User: The target is a YD repeat-containing protein from Paraburkholderia, possibly a single domain of it. What site does this 91-residue minibinder cover?

Target: MNVSNIPPAPNTYANGQKQVQFNPSGAGGQAGQYIYYDEDGKKILSQNKSANGHVGFELDYRKDGTIFSSTITGADNVDKTMIYGSK

Starting binder: MKLRLVQAFIHVLPDGTIALFLVAEDENGDLYGEGQNVKASEEEAARIADEIERRAKEGGPEEAERLIAELPPNFSDEFKAFIRAIFAAPQ

In silico complex, binder last:
């Protein structure tokens, strides 16, 4: 199946909440941080993307807003993930 | 919300961009995190991380605003709010 023409995701849910926030790195282009939110305005995911779209650093959040994991792509292109405990 | 800074990290991504990552805990020990792209050299990003750790020990809202005013202009409102939460109580 060819999916090359998938429309861009909306930036806002129907209830008015922001779906994604883009924070440019200052290097131009699409390089930067992409923060994704659920319909209640809570962060689900934050990704730091390079200019070619590869995610080099990712934060995943629990529904209660605490951090679940962080993932780093190393120089060898291998991901390393730290899992954070909940108390 | 009041947060106690656990650690500030920098990460150099494969394309050379720099991410600054803060981990902090609340009064219950639950962990929160916030990341920021940094338009700076690796050395300057490390200095920013060290300054956040050092100045958070005394903290206070006036010191938070002074530190925030010193940050590069591309820092997000979310990251700044996280710094304010860390500085709201002595570490």
């Amino acid at each position: 199946m060819n999916v090359s023409n998938i429309p861009p995701a909306p930036n806002t849910y129907a209830n008015g909440q922001k779906q994604v926030q883009f924070n440019p790195s200052g290097a131009g282009g699409q390089a930067g941080q992409y923060i994704y939110y659920d319909e209640d305005g809570k962060k689900i995911l934050s990704q730091n993307k390079s200019a070619n779209g590869h995610v080099g650093f990712e934060l995943d959040y629990r529904k209660d807003g605490t951090i679940f994991s962080s993932t780093i792509t190393g120089a060898d292109n291998v991901d390393k993930t730290m899992i954070y405990g909940s108390k | 919300m009041k947060l106690r800074l656990v650690q500030a990290f920098i990460h150099v991504l494969p394309d050379g961009t720099i991410a600054l990552f803060l981990v902090a805990e609340d009064e219950n020990g639950d962990l929160y995190g916030e990341g920021q792209n940094v338009k700076a050299s690796e050395e300057e990003a490390a200095r920013i991380a060290d300054e956040i750790e050092r100045r958070a020990k005394e903290g206070g809202p006036e010191e938070a605003e002074r530190l925030i005013a010193e940050l590069p202009p591309n820092f997000s409102d979310e990251f700044k709010a996280f710094i304010r939460a860390i500085f709201a109580a002595p570490q």

Expert: Mostly a surface of strands. The target's Phe57, Leu59, Ile67 and Ile72 form a hydrophobic patch bordered by polar residues and loops, and three binder strands lie against it. All structures here, and all verdicts on binding, are computed rather than measured.

User: What do the binder substitutions E34R and N37S do together?

Expert: In the binder's third strand, Glu34 forms a salt bridge with target Lys43, while Asn37 hydrogen-bonds to target Asn48 and touches Ser25 and Gly32. The variant ranks far worse than the start, with no reliable placement. Arginine may repel Lys43, but the two effects cannot be separated.

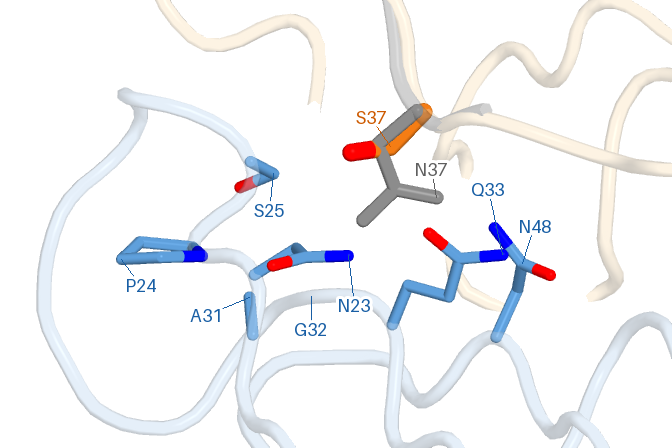
N37S overlaid on the earlier pose, with the old side chain gray, the new one orange, and target residues including Ser25, Gly32 and Asn48 blue. In every panel, a dashed line is a polar contact in that particular model; a bond that most other predictions lack is treated as absent in the text.

User: What about D30E with E78R?

Expert: Binder Asp30, in the third strand, touches target Thr66 and hydrogen-bonds to the Lys87 backbone. Binder Glu78, in the third helix, hydrogen-bonds to target Tyr37. The pair is predicted to impair binding. Its contacts are uncertain, though either hydrogen bond could be disrupted.

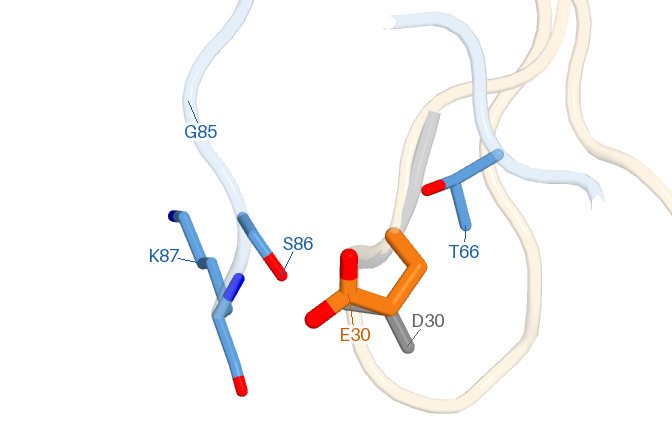
D30E overlaid on the earlier pose, near target Thr66 and Lys87.

User: And D30E with E34Q?

Expert: These replace the binder's partners for target Lys87 and Lys43, and the variant ranks worse. No dependable structure emerges. Neutral glutamine cannot keep the salt bridge, though the longer glutamate at position 30 may also contribute.

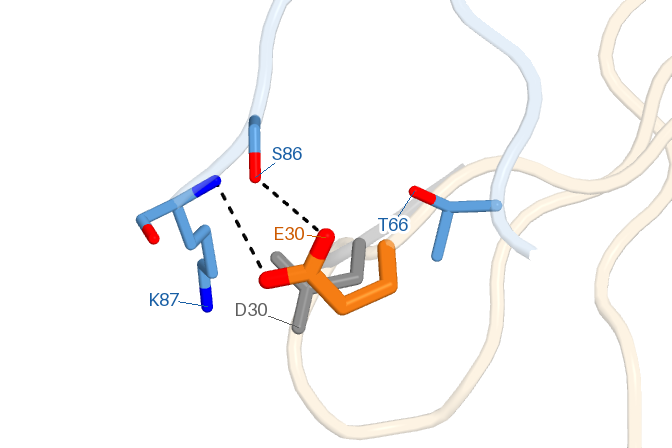
D30E beside target Thr66, Ser86 and Lys87.

User: How does D30W fare alone?

Expert: It removes the aspartate that meets target Thr66 and Lys87, and predicted binding is essentially unchanged. Tryptophan rests against target Asp64, Thr66, Ser86 and Lys87, so broader packing may offset the lost hydrogen bond. The start remains the running best.

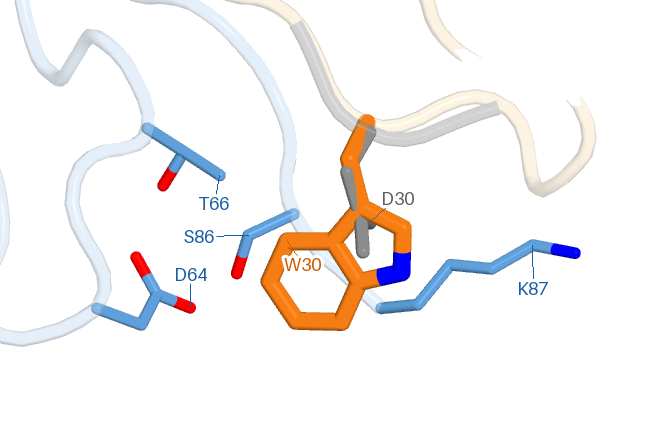
D30W among target Asp64, Thr66, Ser86 and Lys87.

User: What happens with G33V?

Expert: Binder Gly33, in the third strand, hydrogen-bonds through its backbone to target Tyr61. Valine is predicted to destabilize the complex, leaving the arrangement uncertain. A branched side chain may not fit where the strand approaches the target.

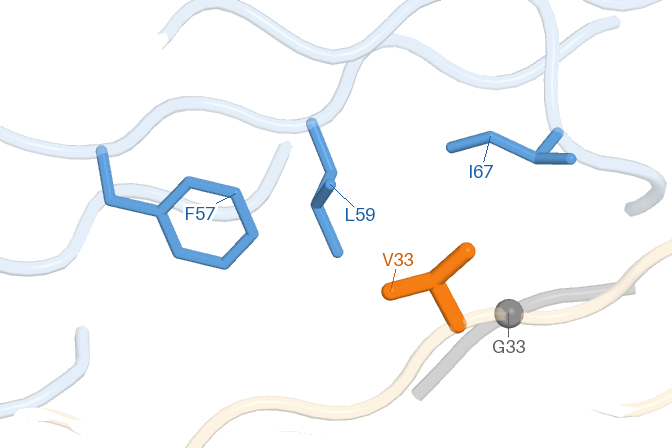
G33V near target Phe57, Leu59 and Ile67.

User: And F21S?

Expert: Phe21, in the binder's second strand, lies against target Phe57, Leu59, Ile67 and Ser70. This variant ranks worse. Its contacts are unresolved, but small, polar serine would probably cover that hydrophobic patch poorly.

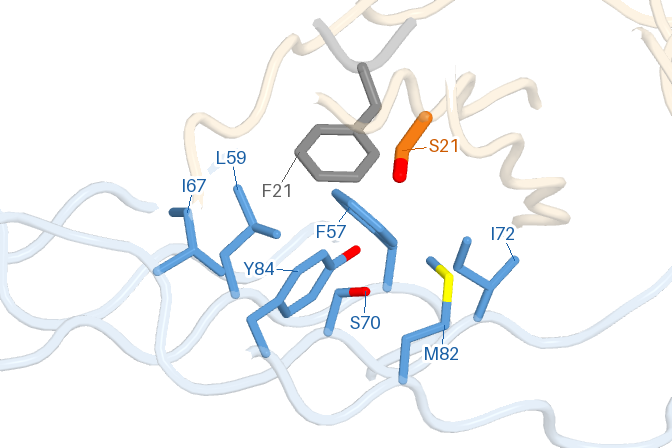
F21S facing target Phe57, Leu59, Ile67 and Ser70.

User: What does Y32R do?

Expert: Binder Tyr32, in the third strand, touches Gly65 and Thr66 in a target loop. The substitution is predicted to improve binding and becomes the running best. Arginine keeps the Thr66 contact and hydrogen-bonds to the target's Asp64 backbone, which plausibly explains the gain. Binder Val23 and Leu31 also gain packing against target Ile67, although binder Asp30 now sits near the like-charged Asp64.

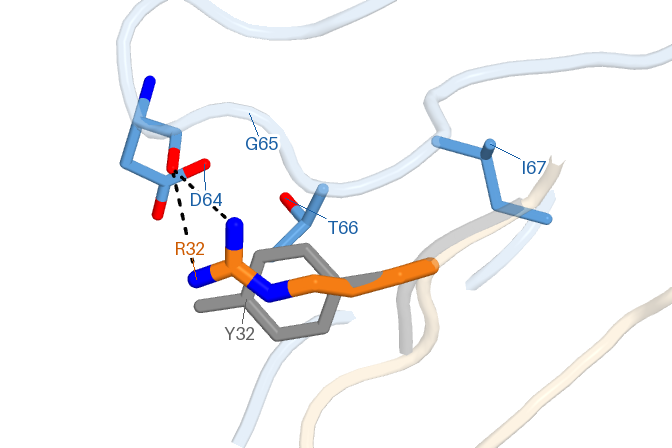
Y32R beside target Asp64, Gly65, Thr66 and Ile67.

User: With Arg32 carried forward, what about H11D and G33A?

Expert: His11, in the binder's first strand, touches target Ile72 and hydrogen-bonds to the Gly56 backbone; binder Gly33 bonds to target Tyr61. The pair ranks far worse, with no trustworthy structure. A charge beside the hydrophobic patch or crowding at position 33 could be responsible.

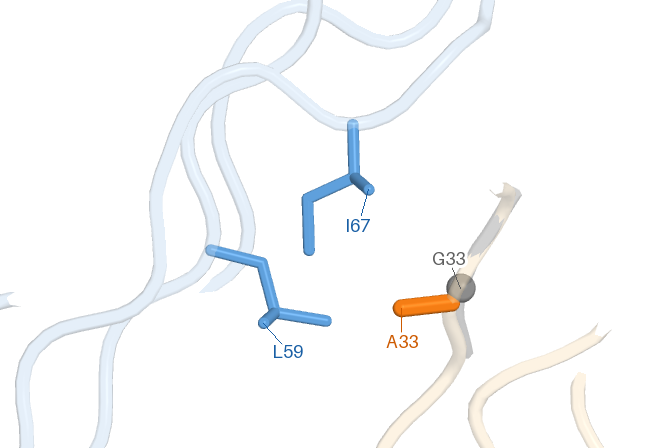
G33A near target Leu59 and Ile67.

User: And F21A with N37I?

Expert: Binder Phe21 now contacts target Phe57, Leu59 and Ser70, while binder Asn37 meets target Ser25, Gly32 and Asn48. Together they are predicted to impair binding severely when replaced this way. The geometry is unclear, but alanine likely sacrifices packing, and isoleucine's side chain cannot hydrogen-bond to Asn48.

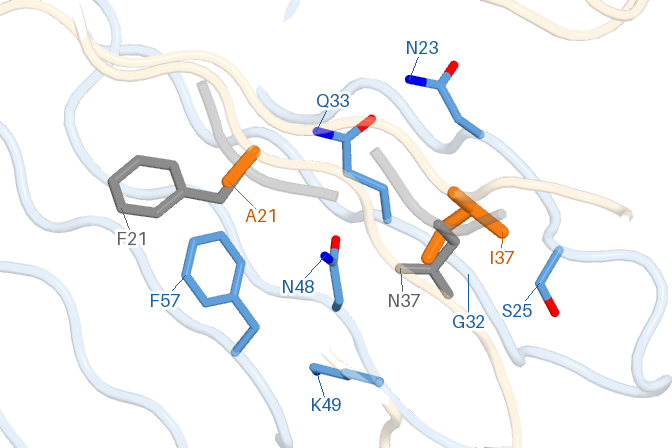
N37I and F21A with target Ser25, Asn48 and Phe57.

User: How about L13R with D30N?

Expert: Leu13, in the binder's first strand, rests on target Gly56. Binder Asp30 contacts target Thr66 and Lys87, close to Asp64. The variant ranks far worse and cannot be placed reliably. Asparagine should ease repulsion from Asp64, so the arginine is a plausible cause, though it is not isolated.

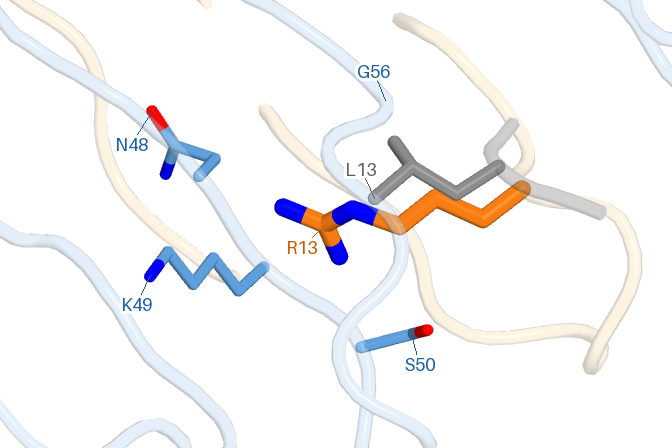
L13R near target Asn48, Lys49, Ser50 and Gly56.

User: What if L13R comes with G35F?

Expert: Besides the leucine on target Gly56, this replaces binder Gly35, whose third-strand backbone bonds to target Gln33. The combination is predicted to destabilize the complex greatly. With no clear structure, both the new charge and the bulky ring remain possible causes.

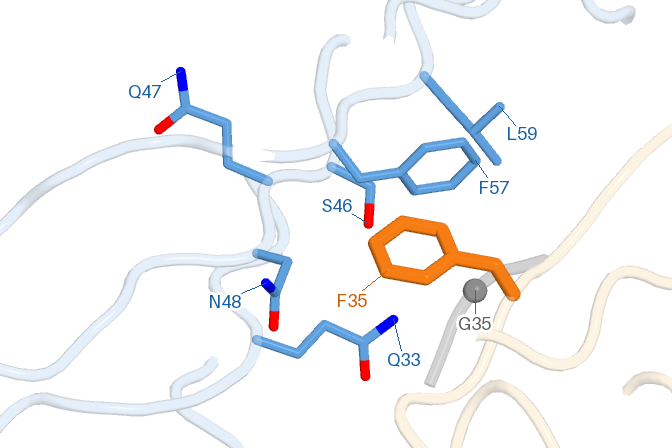
G35F among target Gln33, Ser46, Asn48 and Phe57.

User: What about F21L alone?

Expert: The binder's ring covers target Phe57, Leu59 and Ser70. Leucine ranks worse. It keeps Phe57 and Leu59 but loses Ser70, and a salt bridge from binder Glu78 to target Lys18 disappears. Leucine seems to suit the patch chemically while filling it less well in this design.

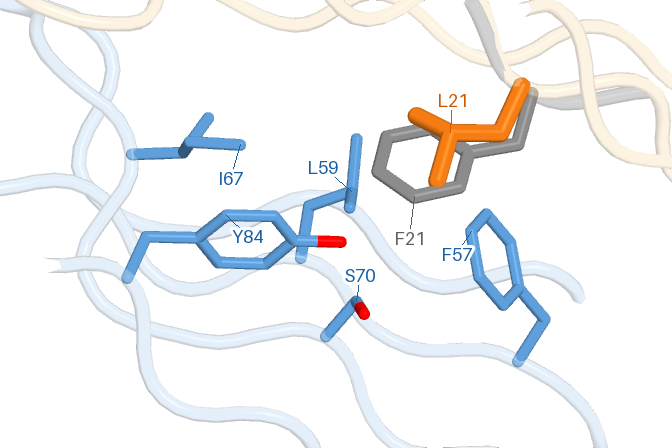
F21L facing target Phe57, Leu59 and Ser70.

User: And L13G?

Expert: This removes the binder side chain lying on target Gly56, and is predicted to impair binding sharply. No reliable contacts emerge. Glycine offers little packing and may loosen the strand, suggesting that Leu13 supports the interface, the fold or both.

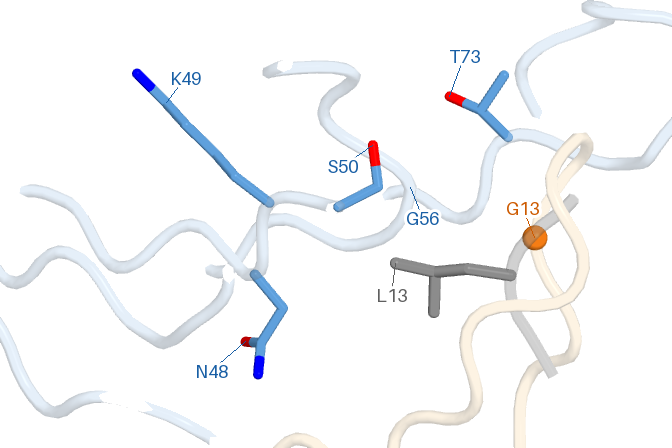
L13G near target Asn48, Ser50 and Gly56.

User: How do H11L and F21R fare?

Expert: Binder His11 meets target Gly56 and Ile72, and binder Phe21 covers target Phe57, Leu59 and Ser70. The variant ranks far worse, its placement uncertain. Burying arginine is probably costly, and leucine cannot replace histidine's hydrogen bond.

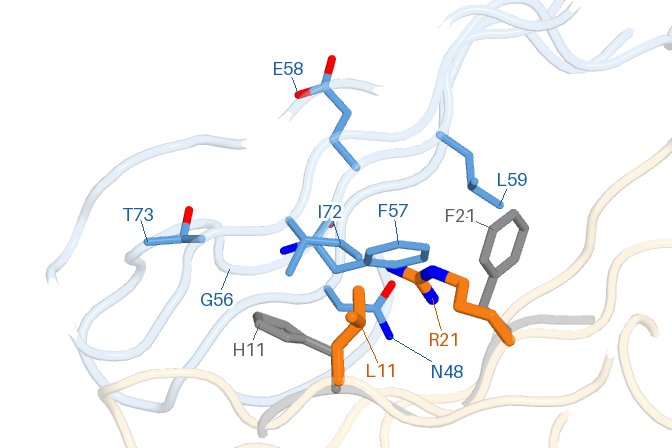
F21R and H11L overlaid on the earlier pose, near target Gly56, Phe57, Leu59 and Ile72.

User: What about A40V with N74S?

Expert: Both lie in binder loops: Ala40 has no consistent target contact, and Asn74 only grazes target Pro24. The pair is predicted to stabilize the complex and becomes the running best. Val40 still has no steady partner, while Ser74 brushes target Pro24 and Ser25.

Elsewhere, binder Arg32 and Gln36 gain contacts with target Gly65 and Gln33 respectively, and binder Lys39 gains a backbone hydrogen bond with target Ser25. Binder Asn37 loses target Ser25, and binder Glu78 loses target Tyr37. The substituted residues' own contacts do not explain the gain; a small repositioning might.

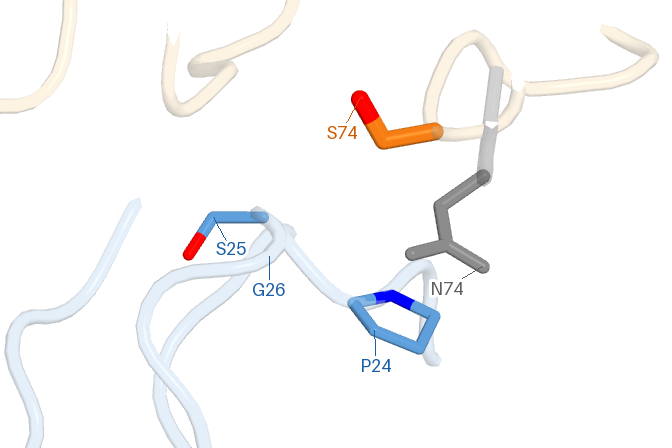
N74S beside target Pro24, Ser25 and Gly26.

User: On that background, what do F21L and N37A do?

Expert: Here binder Phe21 touches target Phe57, Leu59, Ile67, Ser70 and Tyr84, and binder Asn37 touches target Gly32 and Asn48. The variant ranks far better and becomes the running best. Leu21 keeps Phe57 and Leu59, while Ala37 sits against Asn48 and hydrogen-bonds to it through the backbone. Binder Leu13 and Pro14 also reach target Ile72 and Gly74 respectively.

The smaller side chains may let the sheet settle closer. Since F21L alone ranked worse earlier, the benefit could come from alanine, the pairing or the changed background.

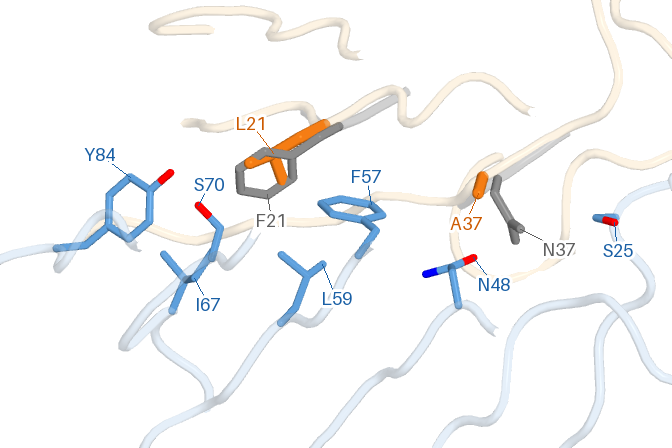
F21L and N37A with target Asn48, Phe57 and Leu59.

User: Keeping those, what about R32Q?

Expert: Binder Arg32 bonds to the target's Asp64 backbone and touches Gly65 and Thr66. Glutamine ranks about the same, so arginine stays. Only the Thr66 contact survives, suggesting that the hydrogen bond is dispensable in this design.

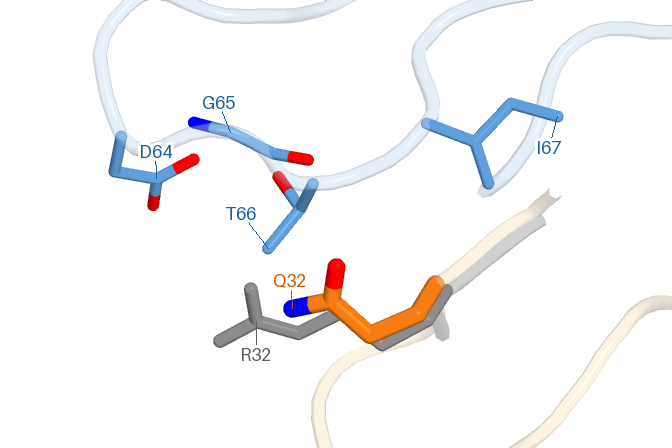
R32Q beside target Asp64, Gly65 and Thr66.

User: And F9L with L21R?

Expert: Phe9, in the binder's first strand, contacts target Met82, and binder Leu21 contacts target Phe57 and Leu59. The pair is predicted to destabilize the complex markedly, with no dependable structure. Charge on the hydrophobic patch is again a likely cause, though losing the Phe9 ring may matter too.

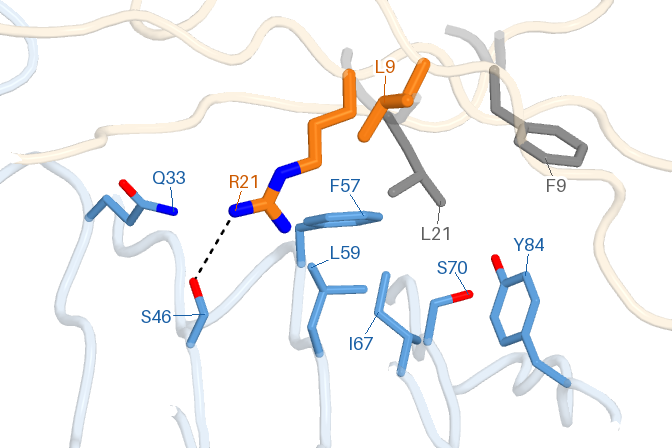
L21R and F9L near target Phe57, Leu59 and Tyr84.

User: What does S76A do?

Expert: Ser76, in a binder loop, touches target Asn23. Predicted binding holds about level, and the running best keeps its serine. Alanine makes the same contact, so the hydroxyl appears to add little.

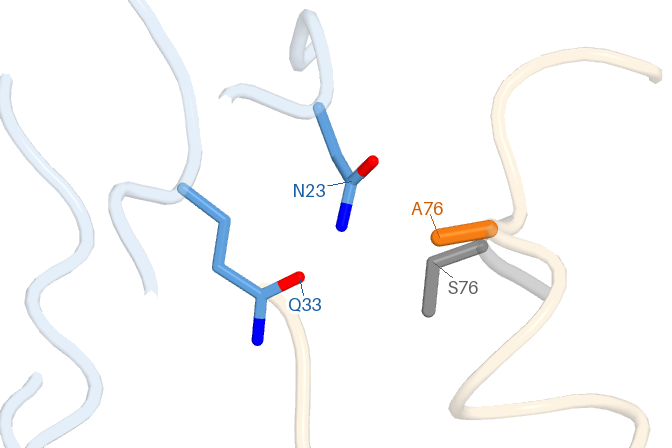
S76A near target Asn23 and Gln33.

User: Which design is best overall?

Expert: The one carrying F21L, Y32R, N37A, A40V and N74S. It ranks far better than the start, and its interface is predicted with confidence.

Final binder: MKLRLVQAFIHVLPDGTIALLLVAEDENGDLRGEGQAVKVSEEEAARIADEIERRAKEGGPEEAERLIAELPPSFSDEFKAFIRAIFAAPQ

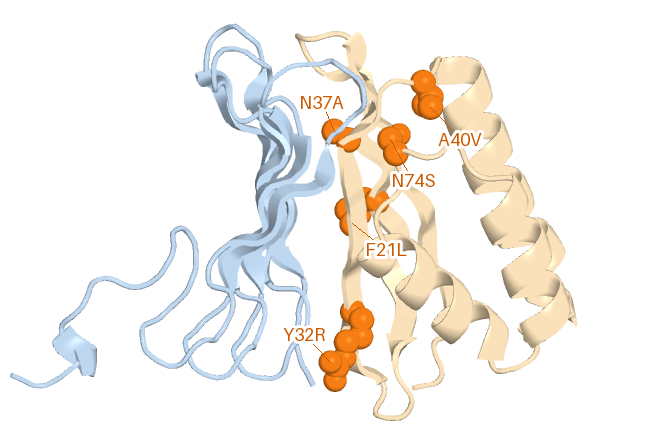
The final complex, with the target pale blue, the binder pale orange and side chains that differ from the start as orange spheres.

User: What does this target want from a binder?

Expert: The predictions favor hydrophobic cover for target Phe57, Leu59 and Ile72, supplied by binder Leu13, Ala19 and position 21, where phenylalanine or leucine serves depending on the surrounding sequence. Binder Phe9 and His11 extend that packing.

They also favor a third strand close enough for backbone hydrogen bonds, from binder Leu31, Gly33, Gly35 and Ala37 to target Ile67, Tyr61, Gln33 and Asn48 respectively. That suggests keeping both glycines, pairing Ala37 with Leu21, and retaining Glu34 opposite target Lys43, although the evidence for positions 34, 35 and 37 comes only from paired substitutions.

Binder positions 30, 32 and 76 each tolerate a different side chain. The predictions argue against glycine at 13, serine at 21 and valine at 33 and, less directly, against new charges at 11, 13 or 21 and bulk at 35.